Researcher: The target is proteasome assembly chaperone 4 from Calyptratae: MEKFTSNNGLLTVGESKYMLRVLKMNGSTMLFISNVEPECLDEIAVAMEMPQDKKILGTTIFGTSSLSDSQFLAERLSKRFMRQFFVSLNVSTDRMLTPLFQEQLTIYINQHLNDFI

The starting nanobody is: EVQLLESGGGEVQPGGSLRLSCAASGFTFSLRDMSWYRQAPGKQREWVSTILPNGTTRYAESVKGRFTISRDNAKNTLYLQMSSLRAEDTAVYYCATIDFAFLLFADDEEDYYWGQGTLVTVKP

A model of the two together, with the target as the first chain:
Amino acid sequence: MEKFTSNNGLLTVGESKYMLRVLKMNGSTMLFISNVEPECLDEIAVAMEMPQDKKILGTTIFGTSSLSDSQFLAERLSKRFMRQFFVSLNVSTDRMLTPLFQEQLTIYINQHLNDFI
Amino acid sequence: EVQLLESGGGEVQPGGSLRLSCAASGFTFSLRDMSWYRQAPGKQREWVSTILPNGTTRYAESVKGRFTISRDNAKNTLYLQMSSLRAEDTAVYYCATIDFAFLLFADDEEDYYWGQGTLVTVKP
């Protein structure tokens, strides 16, 4: 069993700030991103790479009809790291996965890779 | 501009070894996932191995235990040490990387930058 770790961080995108929580578990990683207080679990998606055909399968576990952003991110992370990811984007829906947000998130992940995998 | 230049291919007998190199420029090498792919004659390109910025490695099942991917961030160079080579390893080998900021949905191989390839021939 891999060691369970929990790490918190701050993501700054322009003038917006987002809290990140990263739980690394045995064989999977959970990522929460929120800019709301109090923090909540409005949506969760999961994705994983299937061992036999390397296909990425993702689904929304619960949430609203706008859950595609959490699932999209879970699928991309799972594809990149060949690892199961649970993702919860608890942010304003107006500009969640903008190019600037995605760039800053990618930089954060690359600088903290050991927290994710 | 991203540039990837493979070298080290050649002819080898079954059971032999080769070391491939890929010189990279035009991006921050130390922050990028780097991959090897190969394409045998008449077949589609297939993934061989990937190494992440932190040194984590993954291998296709067909090469696991025989190939070793590594990187030298100081030299911006990716390596593939191939050993116990077999006839089915004959292919053009490509160095590849994906755009660092690309988290949007897209086709996998169209989002990659590719080198021109280096030919590895394992004689029957």
């Amino acid at each position: 069993m891999e060691k369970f770790t929990s790490n918190n961080g701050l993501l700054t995108v322009g003038e917006s700030k987002y809290m990140l929580r990263v739980l690394k578990m045995n064989g999977s990683t959970m990522l929460f991103i929120s800019n709301v207080e109090p923090e909540c679990l409005d949506e969760i998606a999961v994705a994983m790479e299937m061992p036999q055909d390397k296909k990425i399968l993702g689904t929304t576990i619960f949430g609203t009809s706008s859950l595609s952003d959490s699932q999209f991110l879970a699928e991309r992370l799972s594809k990149r790291f060949m690892r199961q990811f649970f993702v919860s984007l608890n942010v304003s829906t107006d500009r969640m996965l903008t190019p600037l947000f995605q760039e800053q998130l990618t930089i954060y992940i690359n600088q903290h890779l050991n927290d994710f995998i | 501009e991203v540039q990837l230049l493979e070298s080290g291919g050649g002819e080898v007998q079954p059971g032999g070894s080769l070391r491939l190199s890929c010189a990279a420029s035009g991006f921050t090498f130390s922050l990028r996932d780097m991959s090897w792919y190969r394409q045998a004659p008449g077949k589609q390109r297939e993934w061989v191995s990937t190494i992440l910025p932190n040194g984590t490695t993954r291998y296709a099942e067909s090469v696991k235990g025989r190939f070793t991917i590594s990187r030298d961030n100081a030299k911006n160079t990716l390596y593939l040490q191939m050993s116990s080579l077999r006839a089915e390893d004959t292919a053009v080998y490509y160095c590849a990387t994906i755009d660092f900021a690309f988290l949007l949905f897209a086709d996998d191989e169209e989002d990659y930058y590719w080198g021109q390839g280096t030919l590895v021939t394992v004689k029957p």

Modeller: Every structure and binding outcome here is a computed prediction, not a measurement.

Researcher: Numbering each chain sequentially, what does A101R/D111Y do in the binder's CDR3?

Modeller: It is predicted to be neutral, so the starting design remains the baseline. Arg101 rests against target Glu103, which alanine only grazed, while position 111 makes no lasting contact either way. Framework Trp47 loses contact with target Met82.

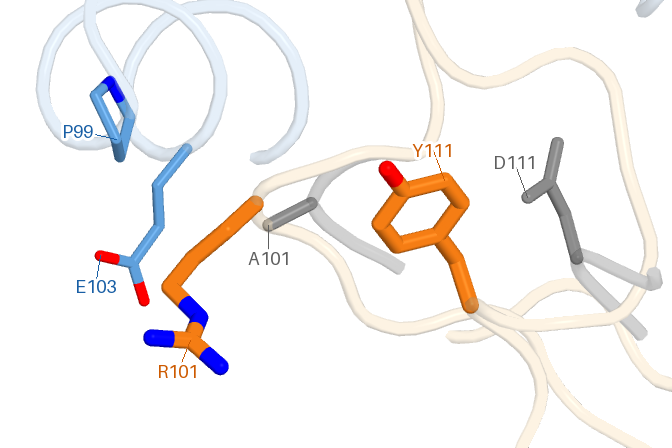
A101R/D111Y near target Pro99 and Glu103, with old side chains gray, new ones orange and target residues blue. Throughout, dashed lines are the polar contacts of just the one model drawn; some don't hold up in repeat predictions, and the text doesn't count them.

Researcher: What about N54R/F100Y, in CDR2 and CDR3?

Modeller: Predicted affinity falls sharply. Asn54 lay against target Leu113 and hydrogen-bonded to Asn114, while Phe100 met target Thr106 and Asn110. The variant has no reliable pose, so its contacts are unknown.

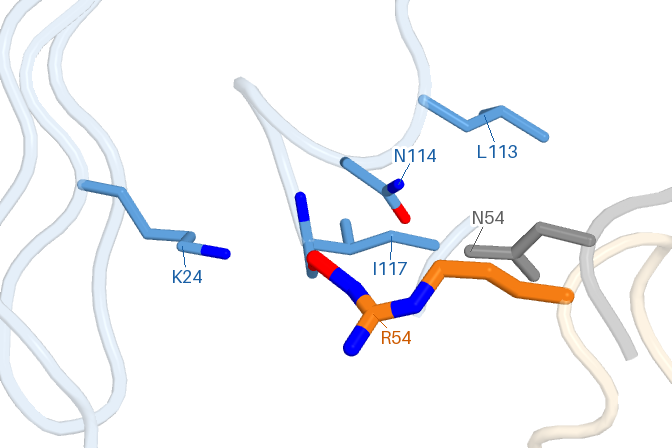
N54R beside target Leu113, Asn114 and Ile117.

Researcher: And N54L/F100Q at the same positions?

Modeller: A large predicted loss, again without a dependable pose. Leucine cannot form asparagine's side-chain hydrogen bond, and glutamine lacks phenylalanine's ring. Either could matter.

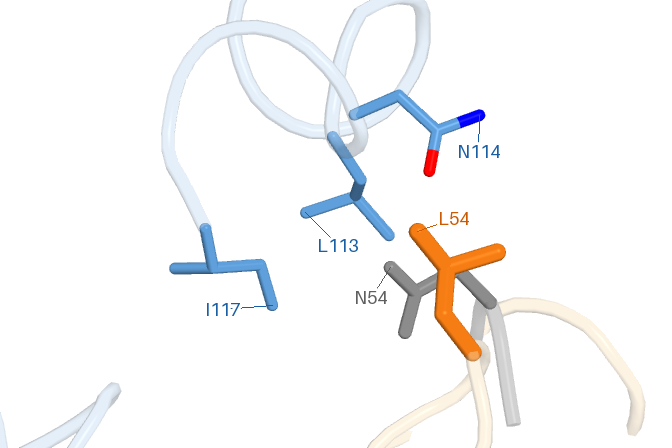
N54L with target Leu113, Asn114 and Ile117.

Researcher: How does L103I/F105Y fare in CDR3?

Modeller: Predicted affinity holds about level, and the baseline stays. Leu103's backbone hydrogen bond to target Arg76 gives way to Ile103 contacting target Gln102. Where Phe105 brushed target Phe72, Tyr105 meets target Pro99 and bonds to the Leu97 backbone. Binder Phe100 gains a backbone bond to target Thr106. The loop seems to exchange comparable contacts.

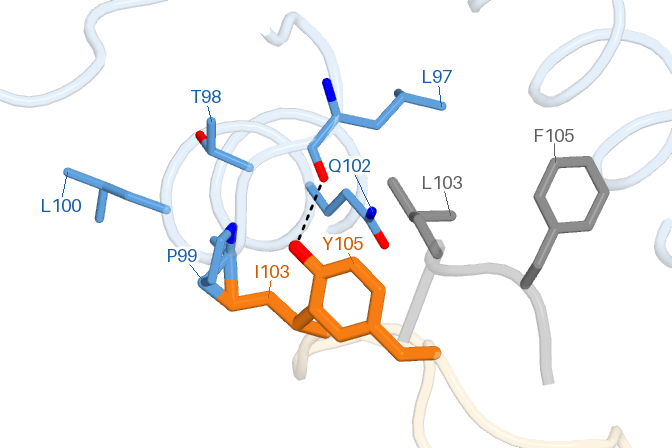
L103I/F105Y near target Leu97, Pro99 and Gln102, with the old binder overlaid on the new pose.

Researcher: What happens with A101R/L103S?

Modeller: It is predicted to improve binding and becomes the baseline. Arg101 goes beyond alanine's glancing touch, forming a salt bridge with target Glu103 and contacting Ile107. Ser103 trades the backbone bond to target Arg76 for hydrogen bonds to Arg80 and Asn110.

Binder Leu104 shifts from target Phe72 and Gln102 to Leu77 and Thr106, and binder Phe100 replaces Leu31 in making a backbone bond to target Asn110. Since A101R appeared in a neutral round, the small, polar serine may help reseat the loop, though the changes could cooperate.

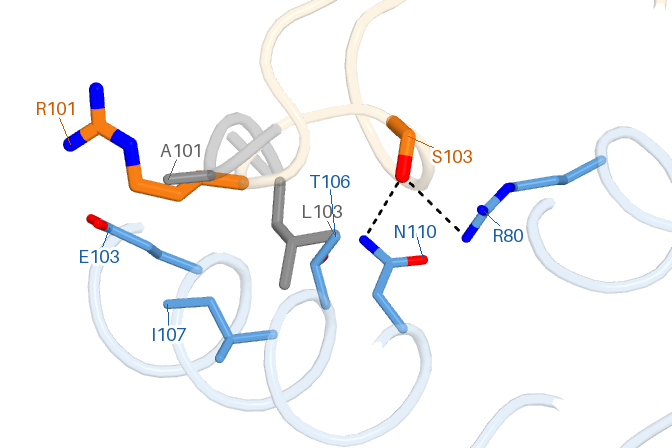
A101R/L103S near target Arg80, Glu103, Ile107 and Asn110, with the old binder overlaid on the new pose.

Researcher: Staying in CDR3, what about F100Q/A106P?

Modeller: This pair is predicted to be deleterious. Phe100 lay against target Ile107 and Asn110, which glutamine only skims. Ala106's backbone bond to target Arg76 disappears with proline, which restricts backbone shape. The binder also loses Arg101's salt bridge and Ser103's bond to target Asn110, suggesting a disturbance along the loop.

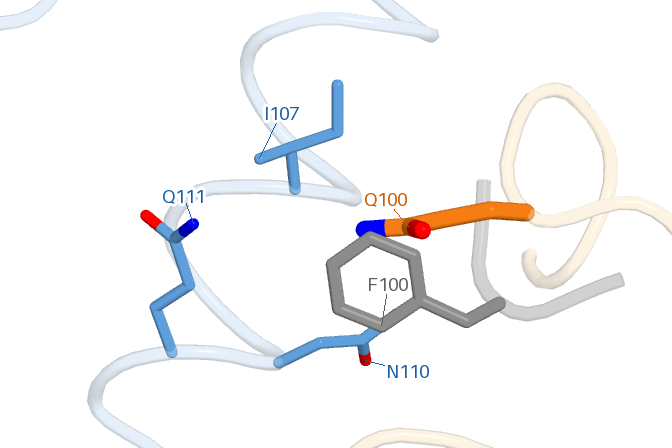
F100Q beside target Ile107, Asn110 and Gln111.

Researcher: And F102Y/D108N, in the same loop?

Modeller: Predicted binding is essentially unchanged, so neither is kept. Phe102 grazed target Thr106, whereas Tyr102 leans on target Glu103, with no evident benefit. Neither residue at binder position 108 makes a consistent contact.

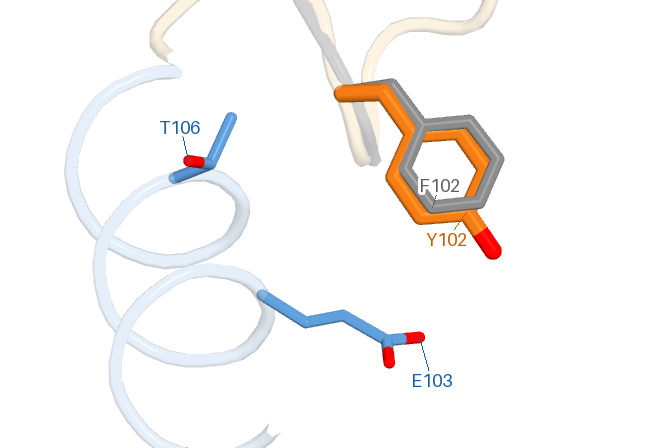
F102Y with target Glu103 and Thr106.

Researcher: What does N54M/L104S do?

Modeller: It is predicted to destabilize the complex severely. Asn54 touched target Leu113, and Leu104 nestled among target Arg76, Leu77, Arg80 and Thr106. Serine may leave that space underfilled, but no trustworthy pose emerges to confirm it.

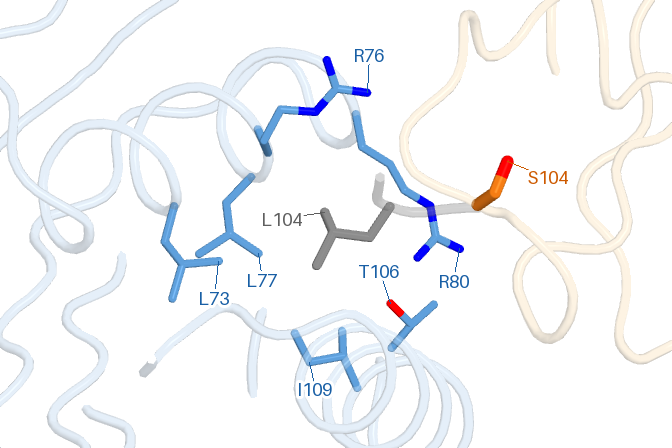
L104S among target Arg76, Leu77, Arg80 and Thr106, with the variant overlaid on the earlier pose.

Researcher: How about D33S/F100M, which includes CDR1?

Modeller: Predicted affinity falls steeply, and the binder's placement is uncertain. Serine lacks the charge behind Asp33's salt bridge to target Arg80. Flexible methionine may also be a poor substitute for the flat ring against target Ile107 and Asn110.

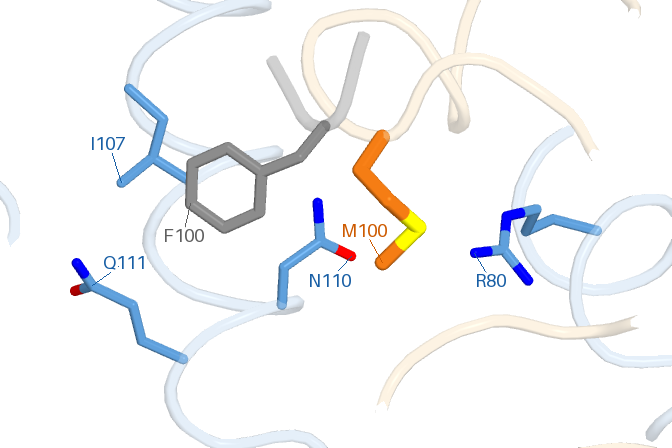
F100M near target Arg80, Ile107 and Asn110.

Researcher: And D33L/F105V?

Modeller: That round brings a large predicted loss, with no convincing pose. The same acidic group is removed, and valine probably cannot span target Phe72, Leu73, Arg76 and Gln102 as the baseline's Phe105 does.

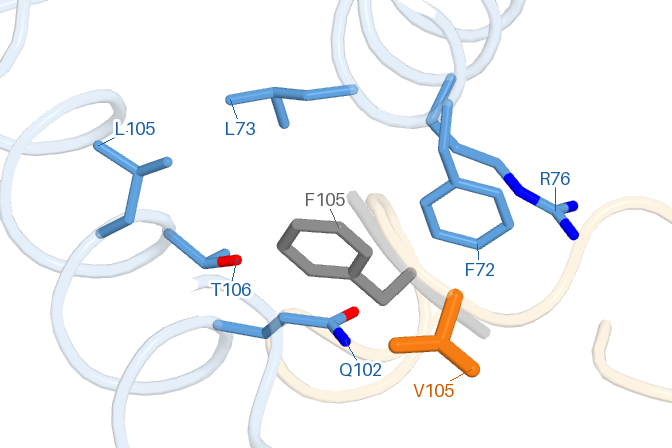
F105V among target Phe72, Leu73, Arg76 and Gln102.

Researcher: What comes of P53M/R58Q in CDR2?

Modeller: Predicted affinity rises, making this the baseline. Pro53 touched target Leu113, while Met53 reaches target Asn110. Gln58 keeps arginine's contact with target Met82 and adds a hydrogen bond to the Arg80 backbone. Framework Trp47 now meets target Lys54. A neutral amide may suit this positively charged neighborhood better than arginine, although the two changes cannot be credited separately.

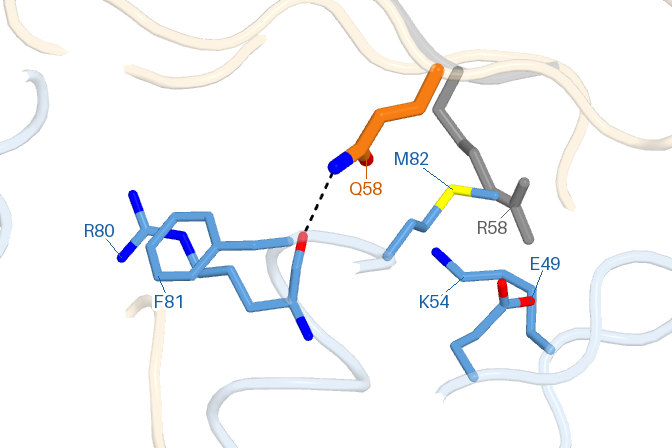
R58Q near target Lys54, Arg80, Phe81 and Met82.

Researcher: What is the result of N54T/L104Y?

Modeller: It is predicted to impair binding greatly, leaving no reliable pose. Threonine may not reproduce Asn54's hydrogen bond to target Asn114, and tyrosine may crowd Leu104's site beside target Leu77. Together with the serine variant, this hints that the site prefers a medium-sized hydrophobic group, but both rounds also alter Asn54.

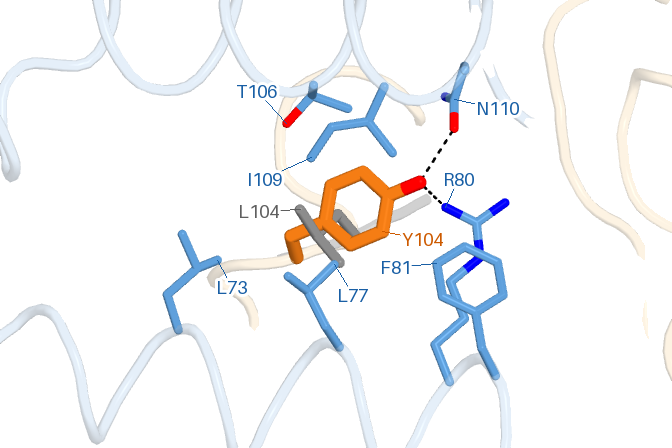
L104Y among target Leu77, Arg80, Thr106 and Ile109.

Researcher: How does Q58I/F100R compare?

Modeller: It is predicted to be strongly deleterious. Ile58 still touches target Met82 but loses the bond to the Arg80 backbone. Arg100 only brushes target Thr106 and Asn110, giving up phenylalanine's packing and backbone bond. Binder Arg101 also loses its hold on target Glu103 and Ile107, perhaps because adjacent positive charges unsettle the loop.

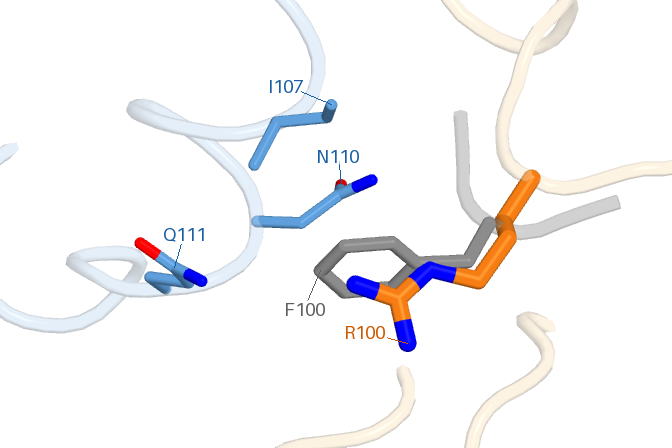
F100R beside target Ile107, Asn110 and Gln111.

Researcher: What about R101L/F102Y?

Modeller: A predicted gain, and both changes enter the baseline. Leu101 retains contact with target Ile107 but gives up the Glu103 salt bridge. Phe102 touched target Glu103, whereas Tyr102 has no persistent partner. These contacts do not explain the gain. Leucine may suit the nonpolar Ile107, and exposed salt bridges often contribute little, but no round isolates R101L.

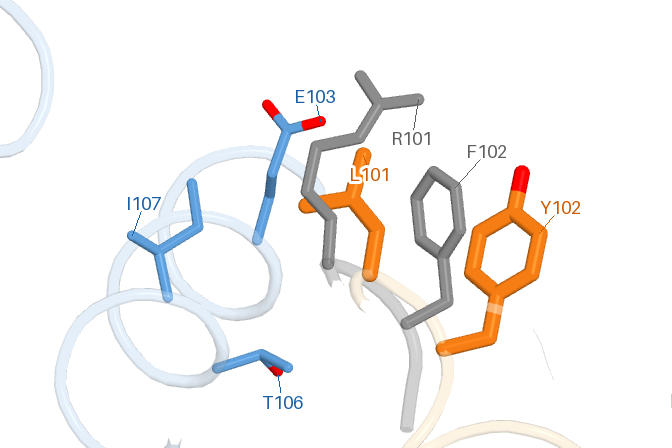
R101L/F102Y near target Glu103, Thr106 and Ile107.

Researcher: And M53Y/N54I?

Modeller: Predicted affinity falls far below the baseline, and no pose is dependable. Met53 lay across target Asn110 and Leu113, where a rigid ring may fit poorly. Isoleucine cannot supply Asn54's side-chain hydrogen bond to target Asn114.

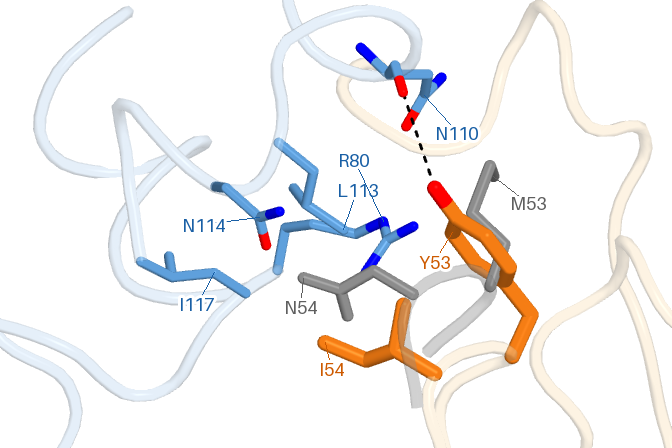
M53Y/N54I near target Asn110, Leu113 and Asn114.

Researcher: Which design is best overall?

Modeller: The one carrying P53M/R58Q/A101L/F102Y/L103S relative to the start: EVQLLESGGGEVQPGGSLRLSCAASGFTFSLRDMSWYRQAPGKQREWVSTILMNGTTQYAESVKGRFTISRDNAKNTLYLQMSSLRAEDTAVYYCATIDFLYSLFADDEEDYYWGQGTLVTVKP

Its predicted binding is far better than the starting design's, with moderate confidence in the modelled interface.

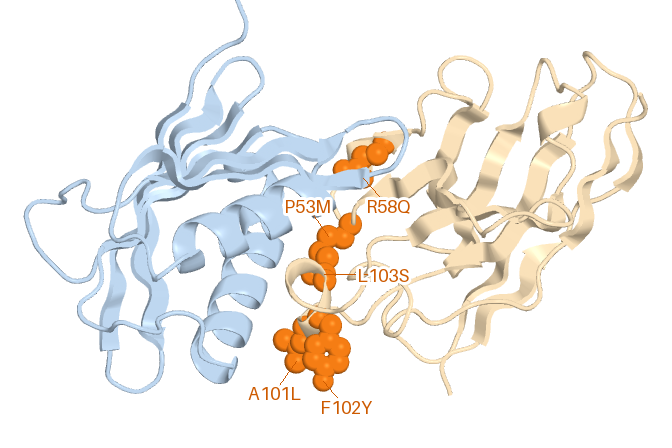
The whole final complex, with the target pale blue, the binder pale orange and side chains that differ from the start as orange spheres.

Researcher: What does this target want from a binder?

Modeller: The predictions favor hydrophobic CDR3 side chains against the target's helices. That means an aromatic Phe100 on target Ile107 and Asn110, an aliphatic Leu101 on target Ile107, a medium-sized Leu104 beside target Leu77, and Phe105's ring across target Phe72 and Leu73.

Around target Arg80, they favor polar partners on the binder: acidic Asp33, small Ser103 and neutral Gln58. In CDR2, Met53 and Asn54 cover target Leu113, with the asparagine's amide bonding to target Asn114.

They argue against replacing binder Asp33, Asn54, Phe100 or Leu104. Every round that does so brings a predicted loss, although each includes a second change, so the individual contributions remain uncertain.